# Designing a minibinder against YbeY

The target is endoribonuclease YbeY from Cyanophyceae. Its site combines an exposed strand edge, an aromatic patch and charged loops.

Target sequence: MVTKITTEIHIENNYYLSSKNNNNAIDLAGIDTIPLSEWFDTWLNALDDSLPQANGYELSLRFTSDREIATFNNQYRQKNQPTDVLAFAALESEVVSPLELTEFLYLGDIVISLDTAYRQAKEQHHSPVTEIAWLASHGLLHLLGWDHPDDYSLKKMWQKQAILLKLVEITD

Starting 63-residue binder: MELFSSLKYLLRRAERFVARLKRKREERGEKEEVEIEVEIKQPIYDSNDRSPYIFVIKVQFRI

The two are predicted to dock like this:
């Protein structure tokens, strides 16, 4: 019998409250139908080799605007500009001991700008849903300690993301 | 001034670490209070940078 890992996924859409643009073409009702909790659950179960042993795993995702993500980018990374995704990793702290492996582990927070996601989807010639999946999986891999300091590591990360998207039936 | 859940989580883990350290000192019979500084380093990534930005908080504890 295969034991499924336990996950707790928190999804929040703060775009409406964080944006002042009334004529935005972003389909917020469509965003609400994306089964993100199921995606993260599927992905974490597929990545269990990369997880420290724990009773369960938790993360948060917030959808927001360019305006709000730029404030986070400035506050935490001292870059006063929007970005597509921010990943606040909680596993990689040098100060915190890994001796808490019997607890529910908090992996971190992912923040995605829907403004940037929609622009990038258009530039990449795929749907906003596909772009959101790409950014969410990218953020997840960062929470798990993946990084891309050179072209080789970036390619490996993109290859893993493609596998993850296929698992949730996203095709480009 | 919003603190993300991950930072609150890391602070809580630091508090547990300090509590364990205090218990070990008490088991060894060490009664002198000392101050320690715990440094919390949180990596923050975006899709474009080659390496994360390390967000740092320093917290003082008396044990």
């Amino acid at each position: 019998m295969v034991t499924k890992i336990t996950t707790e996924i928190h999804i929040e859409n703060n775009y409406y409250l964080s944006s002042k643009n009334n004529n935005n073409a972003i389909d917020l009702a469509g965003i609400d139908t994306i089964p993100l909790s199921e995606w993260f659950d599927t992905w974490l179960n597929a990545l269990d080799d990369s997880l420290p042993q724990a009773n369960g795993y938790e993360l948060s995702l917030r959808f927001t605007s360019d305006r709000e993500i730029a404030t986070f980018n400035n506050q935490y990374r001292q870059k006063n500009q929007p970005t597509d995704v921010l990943a606040f990793a909680a596993l990689e702290s040098e100060v915190v001991s890994p001796l808490e492996l019997t607890e529910f582990l908090y992996l971190g927070d992912i923040v995605i700008s829907l403004d940037t996601a929609y622009r990038q989807a258009k530039e990449q010639h795929h749907s906003p849903v596909t772009e959101i999946a790409w950014l969410a999986s990218h953020g997840l891999l960062h929470l798990l300690g993946w990084d891309h300091p050179d072209d080789y590591s970036l390619k490996k990360m993109w290859q893993k993301q493609a596998i993850l998207l296929k698992l949730v039936e996203i095709t480009d | 001034m919003e603190l993300f859940s991950s930072l609150k989580y890391l602070l809580r883990r630091a508090e547990r670490f300090v509590a364990r350290l205090k218990r070990k000192r008490e088991e060894r019979g060490e009664k002198e209070e000392v101050e320690i500084e715990v440094e919390i380093k949180q990596p923050i990534y975006d899709s474009n940078d080659r390496s994360p930005y390390i967000f740092v908080i320093k917290v003082q504890f008396r044990i």

All structures and binding effects here are computed, not measured. Each mutant carries replacements in the baseline, the best binder so far. Residues mentioned with numbers below 60 are the binder's; the rest are the target's.

## Mutant 1

Q: Would I to F at position 44, Y to W at 45 and F to Y at 55 likely compromise the binder's hold?

A: Yes, a weaker hold is predicted. Positions 44 and 55 keep their partners, and W45 retains backbone pairing with target A87, but its ring shifts to A89 and the D49–K79 salt bridge disappears. The larger side chains may fit less well together.

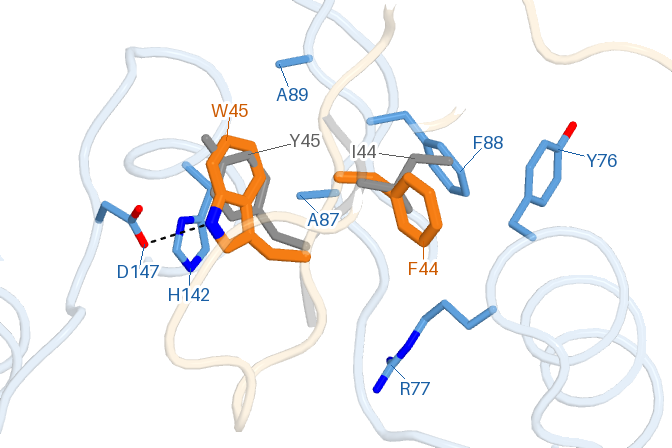
Replacements at 44 and 45, old side chains gray and new orange, with target Y76, F88 and H142 in blue. The close-ups each come from a single predicted structure, whose polar contacts are dashed; the text counts only contacts that most of the models share.

## Mutant 2

Q: Gain, loss or no change from F to M at position 4?

A: A predicted gain, making this the baseline. M4 still nestles against target F72, Y76 and F88, leaves V111 and adds a backbone hydrogen bond to Y76. A flexible hydrophobic chain may suit this aromatic patch better than a rigid ring.

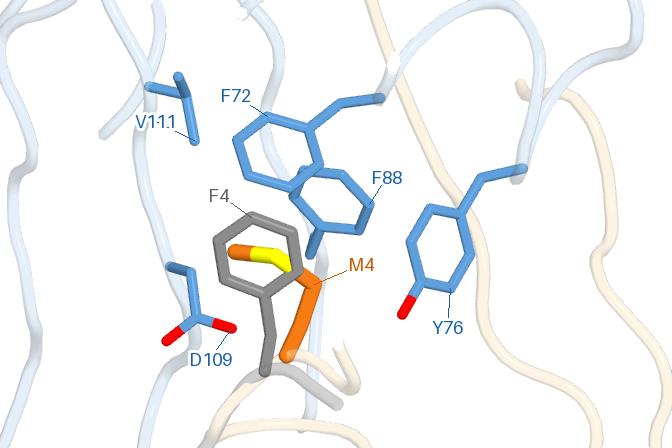
F to M at 4, with target F72, Y76 and F88.

## Mutant 3

Q: Do K to R at position 41, P to L at 43 and P to D at 52 make a stronger binder?

A: No, it is predicted to be weaker. L43 keeps the backbone bond to target A89 but loses proline's packing there, while D52 brings negative charge near target D147. Either could hurt.

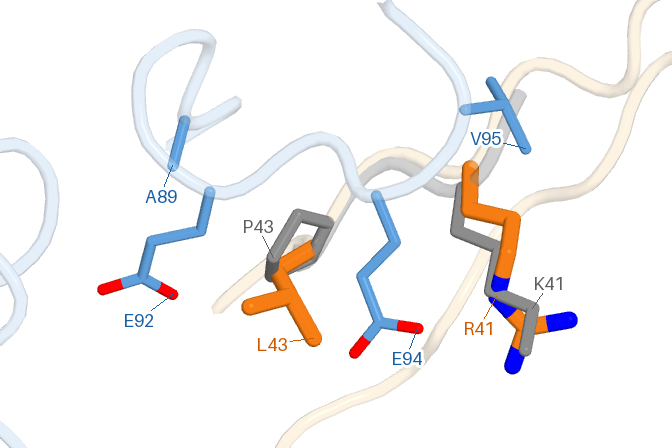
Replacements at 41 and 43, with target A89, E92 and E94.

## Mutant 4

Q: In which direction do S to N at position 5, Y to F at 9 and D to S at 49 push binding?

A: Downward, as modelled. S49 hydrogen-bonds to target R77 but forfeits salt bridges to R77 and K79, and F9 leaves A90. A new bond from N5 to target S60 apparently cannot compensate.

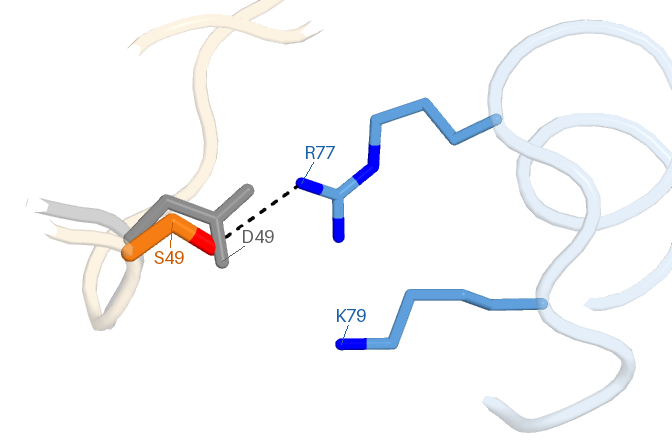
D to S at 49, with target R77 and K79.

## Mutant 5

Q: Would E to R at position 2, Y to L at 45 and R to Y at 50 likely compromise the hold?

A: Yes, severely, in the prediction. Position 2 loses its salt bridge to target R62, and L45 stops packing against A87 and D147. These losses may outweigh Y50's new contacts with D150 and D151.

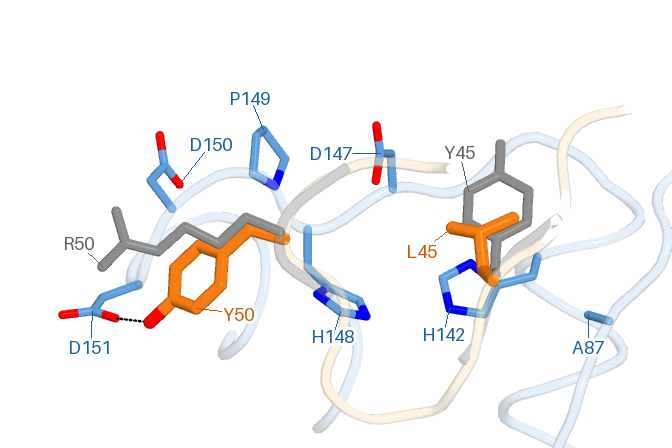
Replacements at 45 and 50, with target A87, H142 and P149.

## Mutant 6

Q: Gain, loss or no change from R to F at position 13, R to Q at 50 and S to R at 51?

A: A computed loss. F13 trades a salt bridge with target E100 for contact with V96, possibly a poor exchange. Q50 stays against P149, and R51 only grazes that loop.

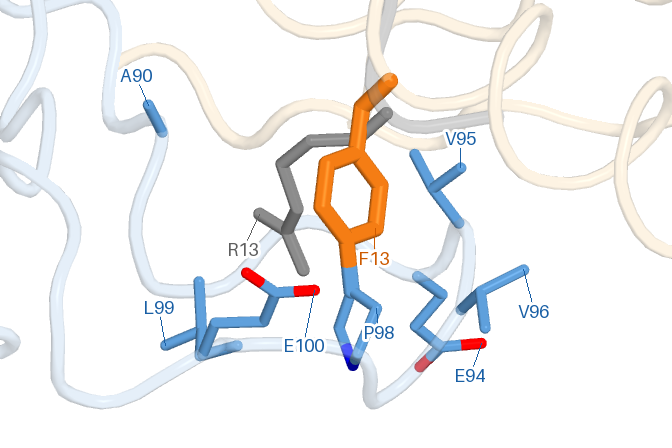
R to F at 13, with target V95, V96 and E100.

## Mutant 7

Q: Do M to Q at position 1, M to Y at 4 and L to M at 7 make a stronger binder?

A: No, it is predicted to be far weaker. Y4 packs against target V111 instead of Y76, which M7 now meets. Q1 largely releases Q75, and the E2–R62 salt bridge goes. The bulky ring may displace the binder's N-terminus, though its effect is not isolated.

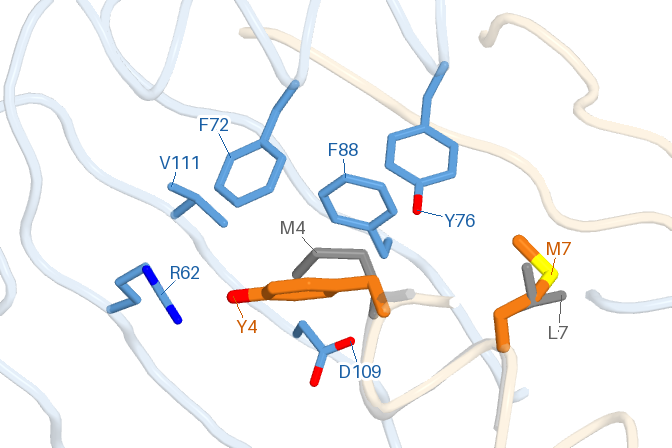
Replacements at 4 and 7, with target F72, Y76 and V111.

## Mutant 8

Q: In which direction does Y to L at position 9 push binding?

A: Predicted binding falls. Leucine keeps target Y106 but loses A90, and binder S6 leaves G108. Tyrosine's longer reach probably spans this surface better.

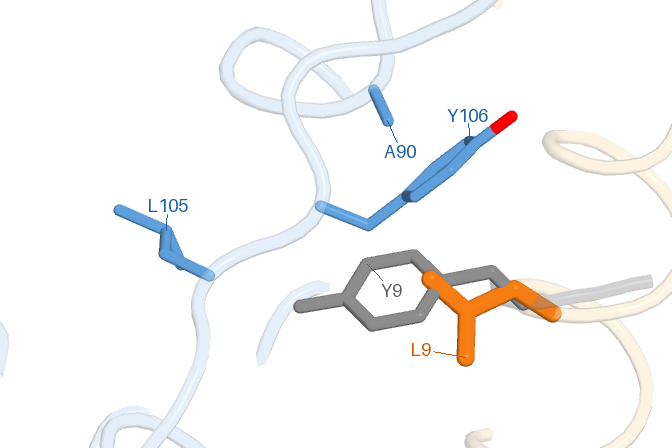
Y to L at 9, with target A90 and Y106.

## Mutant 9

Q: Would F to L at position 17, R to F at 20 and R to K at 50 likely compromise the hold?

A: Unlikely; it is expected to tighten, and all three enter the baseline. Their own contacts explain little: L17 and F20 hardly engage, and K50 keeps target P149. The benefit may be indirect, as R16 gains a salt bridge to E103 and R13 a backbone hydrogen bond to S97.

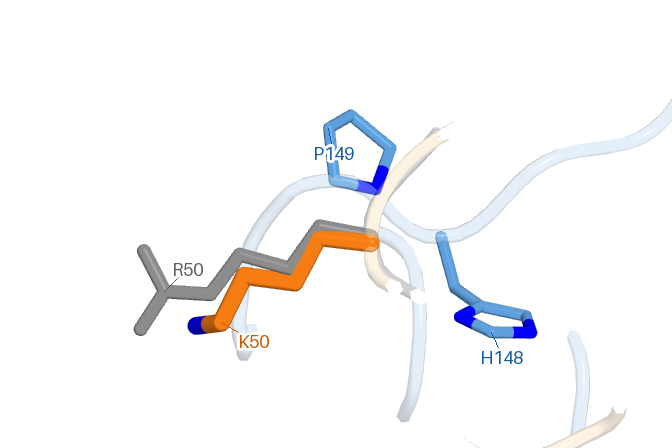
R to K at 50, with target H148 and P149.

## Mutant 10

Q: Gain, loss or no change from S to A at position 6?

A: A large predicted loss. Alanine meets target F88 but gives up Y106, G108 and the hydroxyl's bond to D109. Binder R13 also loses its bonds to S97. The missing polar contacts plausibly contribute.

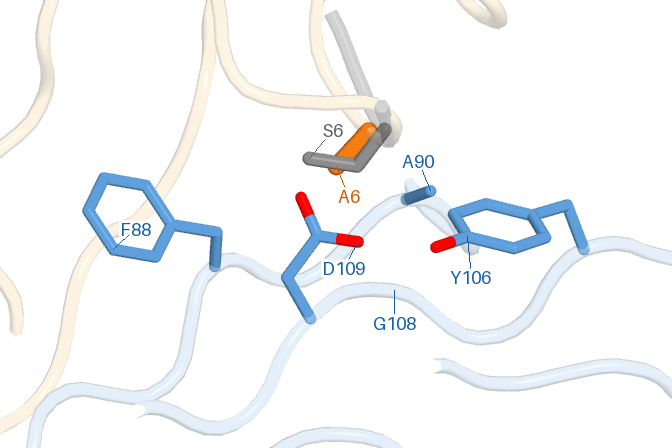
S to A at 6, with target F88, Y106 and D109.

## Mutant 11

Q: Do E to I at position 2, S to G at 5 and S to A at 6 make a stronger binder?

A: No, modelled binding is weaker. A6 again lacks serine's side-chain bond to target D109, and I2 cannot pair with R62. G5 keeps its backbone bond to D109, although glycine may loosen the helix.

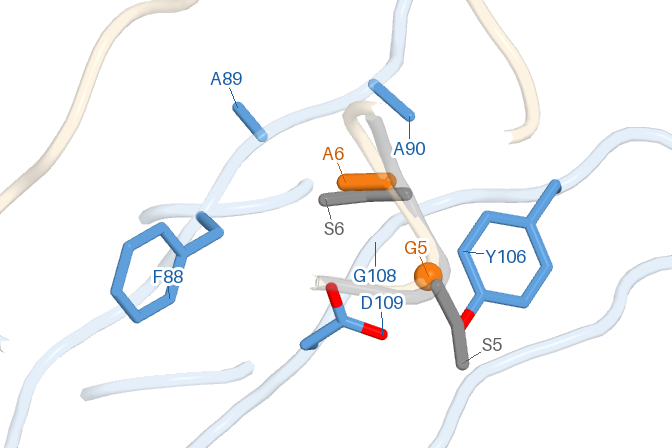
Replacements at 5 and 6, with target F88, Y106 and D109.

## Mutant 12

Q: In which direction do L to I at position 3, S to A at 6 and Q to L at 42 push binding?

A: Upward, by prediction, and all three join the baseline. L42 gives up a hydrogen bond to target A89 but rests against F88, as does A6; I3 only brushes Y76. A6 and L42 may form a joint hydrophobic surface, which would explain why a replacement harmful alone is accepted here.

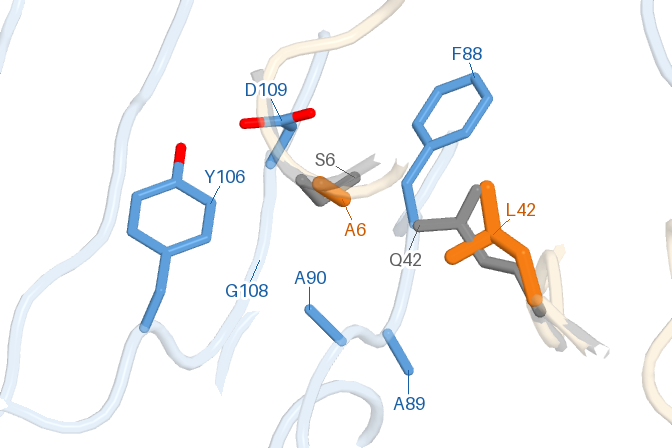
Replacements at 6 and 42, with target F88, A89 and D109.

## Mutant 13

Q: Would E to I at position 2 likely compromise the hold?

A: Unlikely; the computed hold is about the same, so the baseline stands. Isoleucine keeps target F72 and the backbone bonds. Losing attraction to R62 may be offset by escaping repulsion from E68.

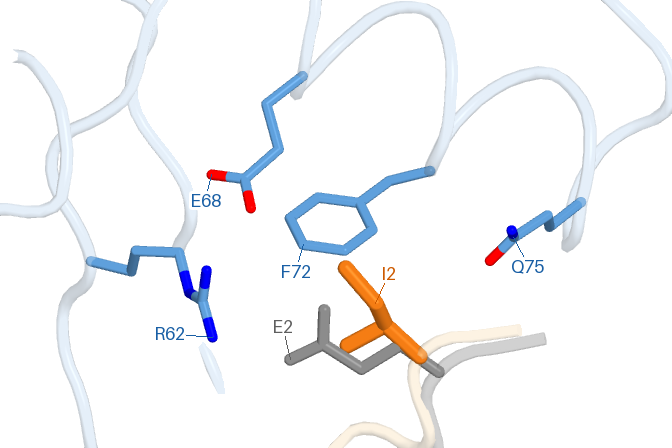
E to I at 2, with target R62, E68 and F72.

## Mutant 14

Q: Gain, loss or no change from E to I at position 2, A to R at 14 and R to E at 16?

A: Essentially no predicted change, and nothing is kept. I2 behaves as before. R14 gains a salt bridge to target E92 while position 16 loses one to E103, perhaps an even trade.

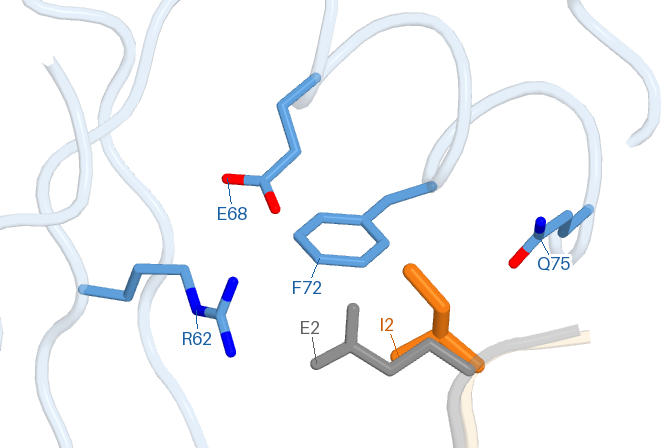
E to I at 2, with target R62, E68 and Q75.

## Mutant 15

Q: Do E to I at position 2, R to K at 13 and I to L at 57 make a stronger binder?

A: No, predicted binding is roughly equivalent, leaving the baseline unchanged. K13 keeps the bond to target V95's backbone but loses the E92 salt bridge, which seems dispensable here. L57 makes no lasting target contact.

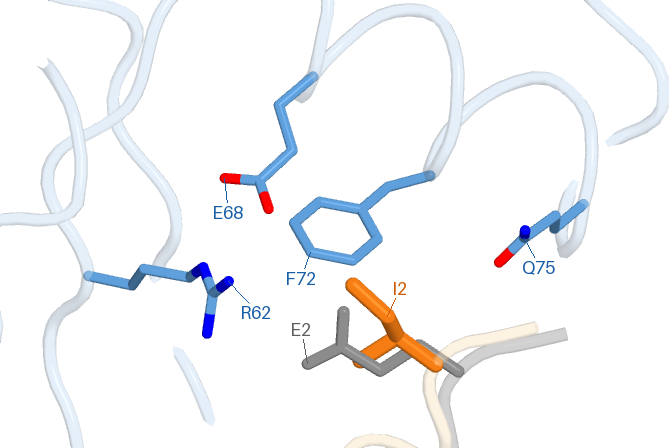
E to I at 2, with target R62, F72 and Q75.

## Mutant 16

Q: In which direction do E to A at position 2, L to I at 10 and Y to E at 45 push binding?

A: Downward, in the model. E45 hydrogen-bonds to target H142 but loses A89 and puts negative charge beside D147, a plausible penalty. A2 also loses R62 and I10 shifts its packing, so the cause is uncertain.

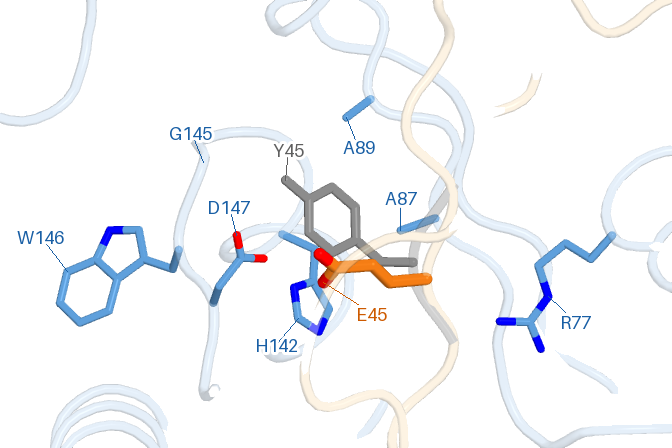
Y to E at 45, with target A89, H142 and D147.

## Mutant 17

Q: Would L to I at position 42 likely compromise the hold?

A: Yes, it is expected to weaken. Both isomers touch target F88, but with isoleucine, binder A6 no longer does. Branching nearer the backbone may disturb the fit around this ring.

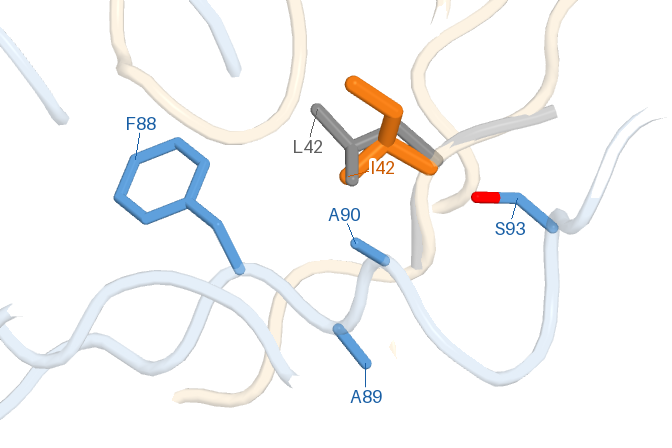
L to I at 42, with target F88, A89 and A90.

## What the target wants

The best design is mutant 12, which also carries the replacements from mutants 2 and 9. Its predicted binding is far better than the starting binder's, with a confidently modelled interface.

Final sequence: MEIMSALKYLLRRAERLVAFLKRKREERGEKEEVEIEVEIKLPIYDSNDKSPYIFVIKVQFRI

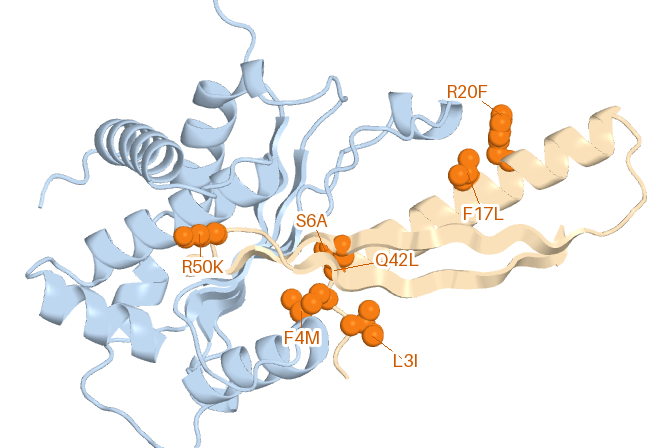
The final complex, target pale blue and binder pale orange, with side chains that differ from the start as orange spheres.

The predictions favor well-shaped hydrophobic side chains around target F72, Y76 and F88: flexible M4, leucine at 42, and I44. Alanine at 6 is favored only in combination with I3 and L42. Binder P43 and Y45 pair with the backbone of target A89 and A87, while Y45's ring lies against H142 and Y9 against Y106. Acidic D46 and D49 complement target R77, with D49 also reaching K79. Position 2 accepts glutamate or isoleucine.

Single replacements argue against phenylalanine at 4, leucine at 9, isoleucine at 42 and unaccompanied alanine at 6. Combined replacements suggest, less firmly, preserving P43, Y45 and D49 and keeping new negative charge away from target D147.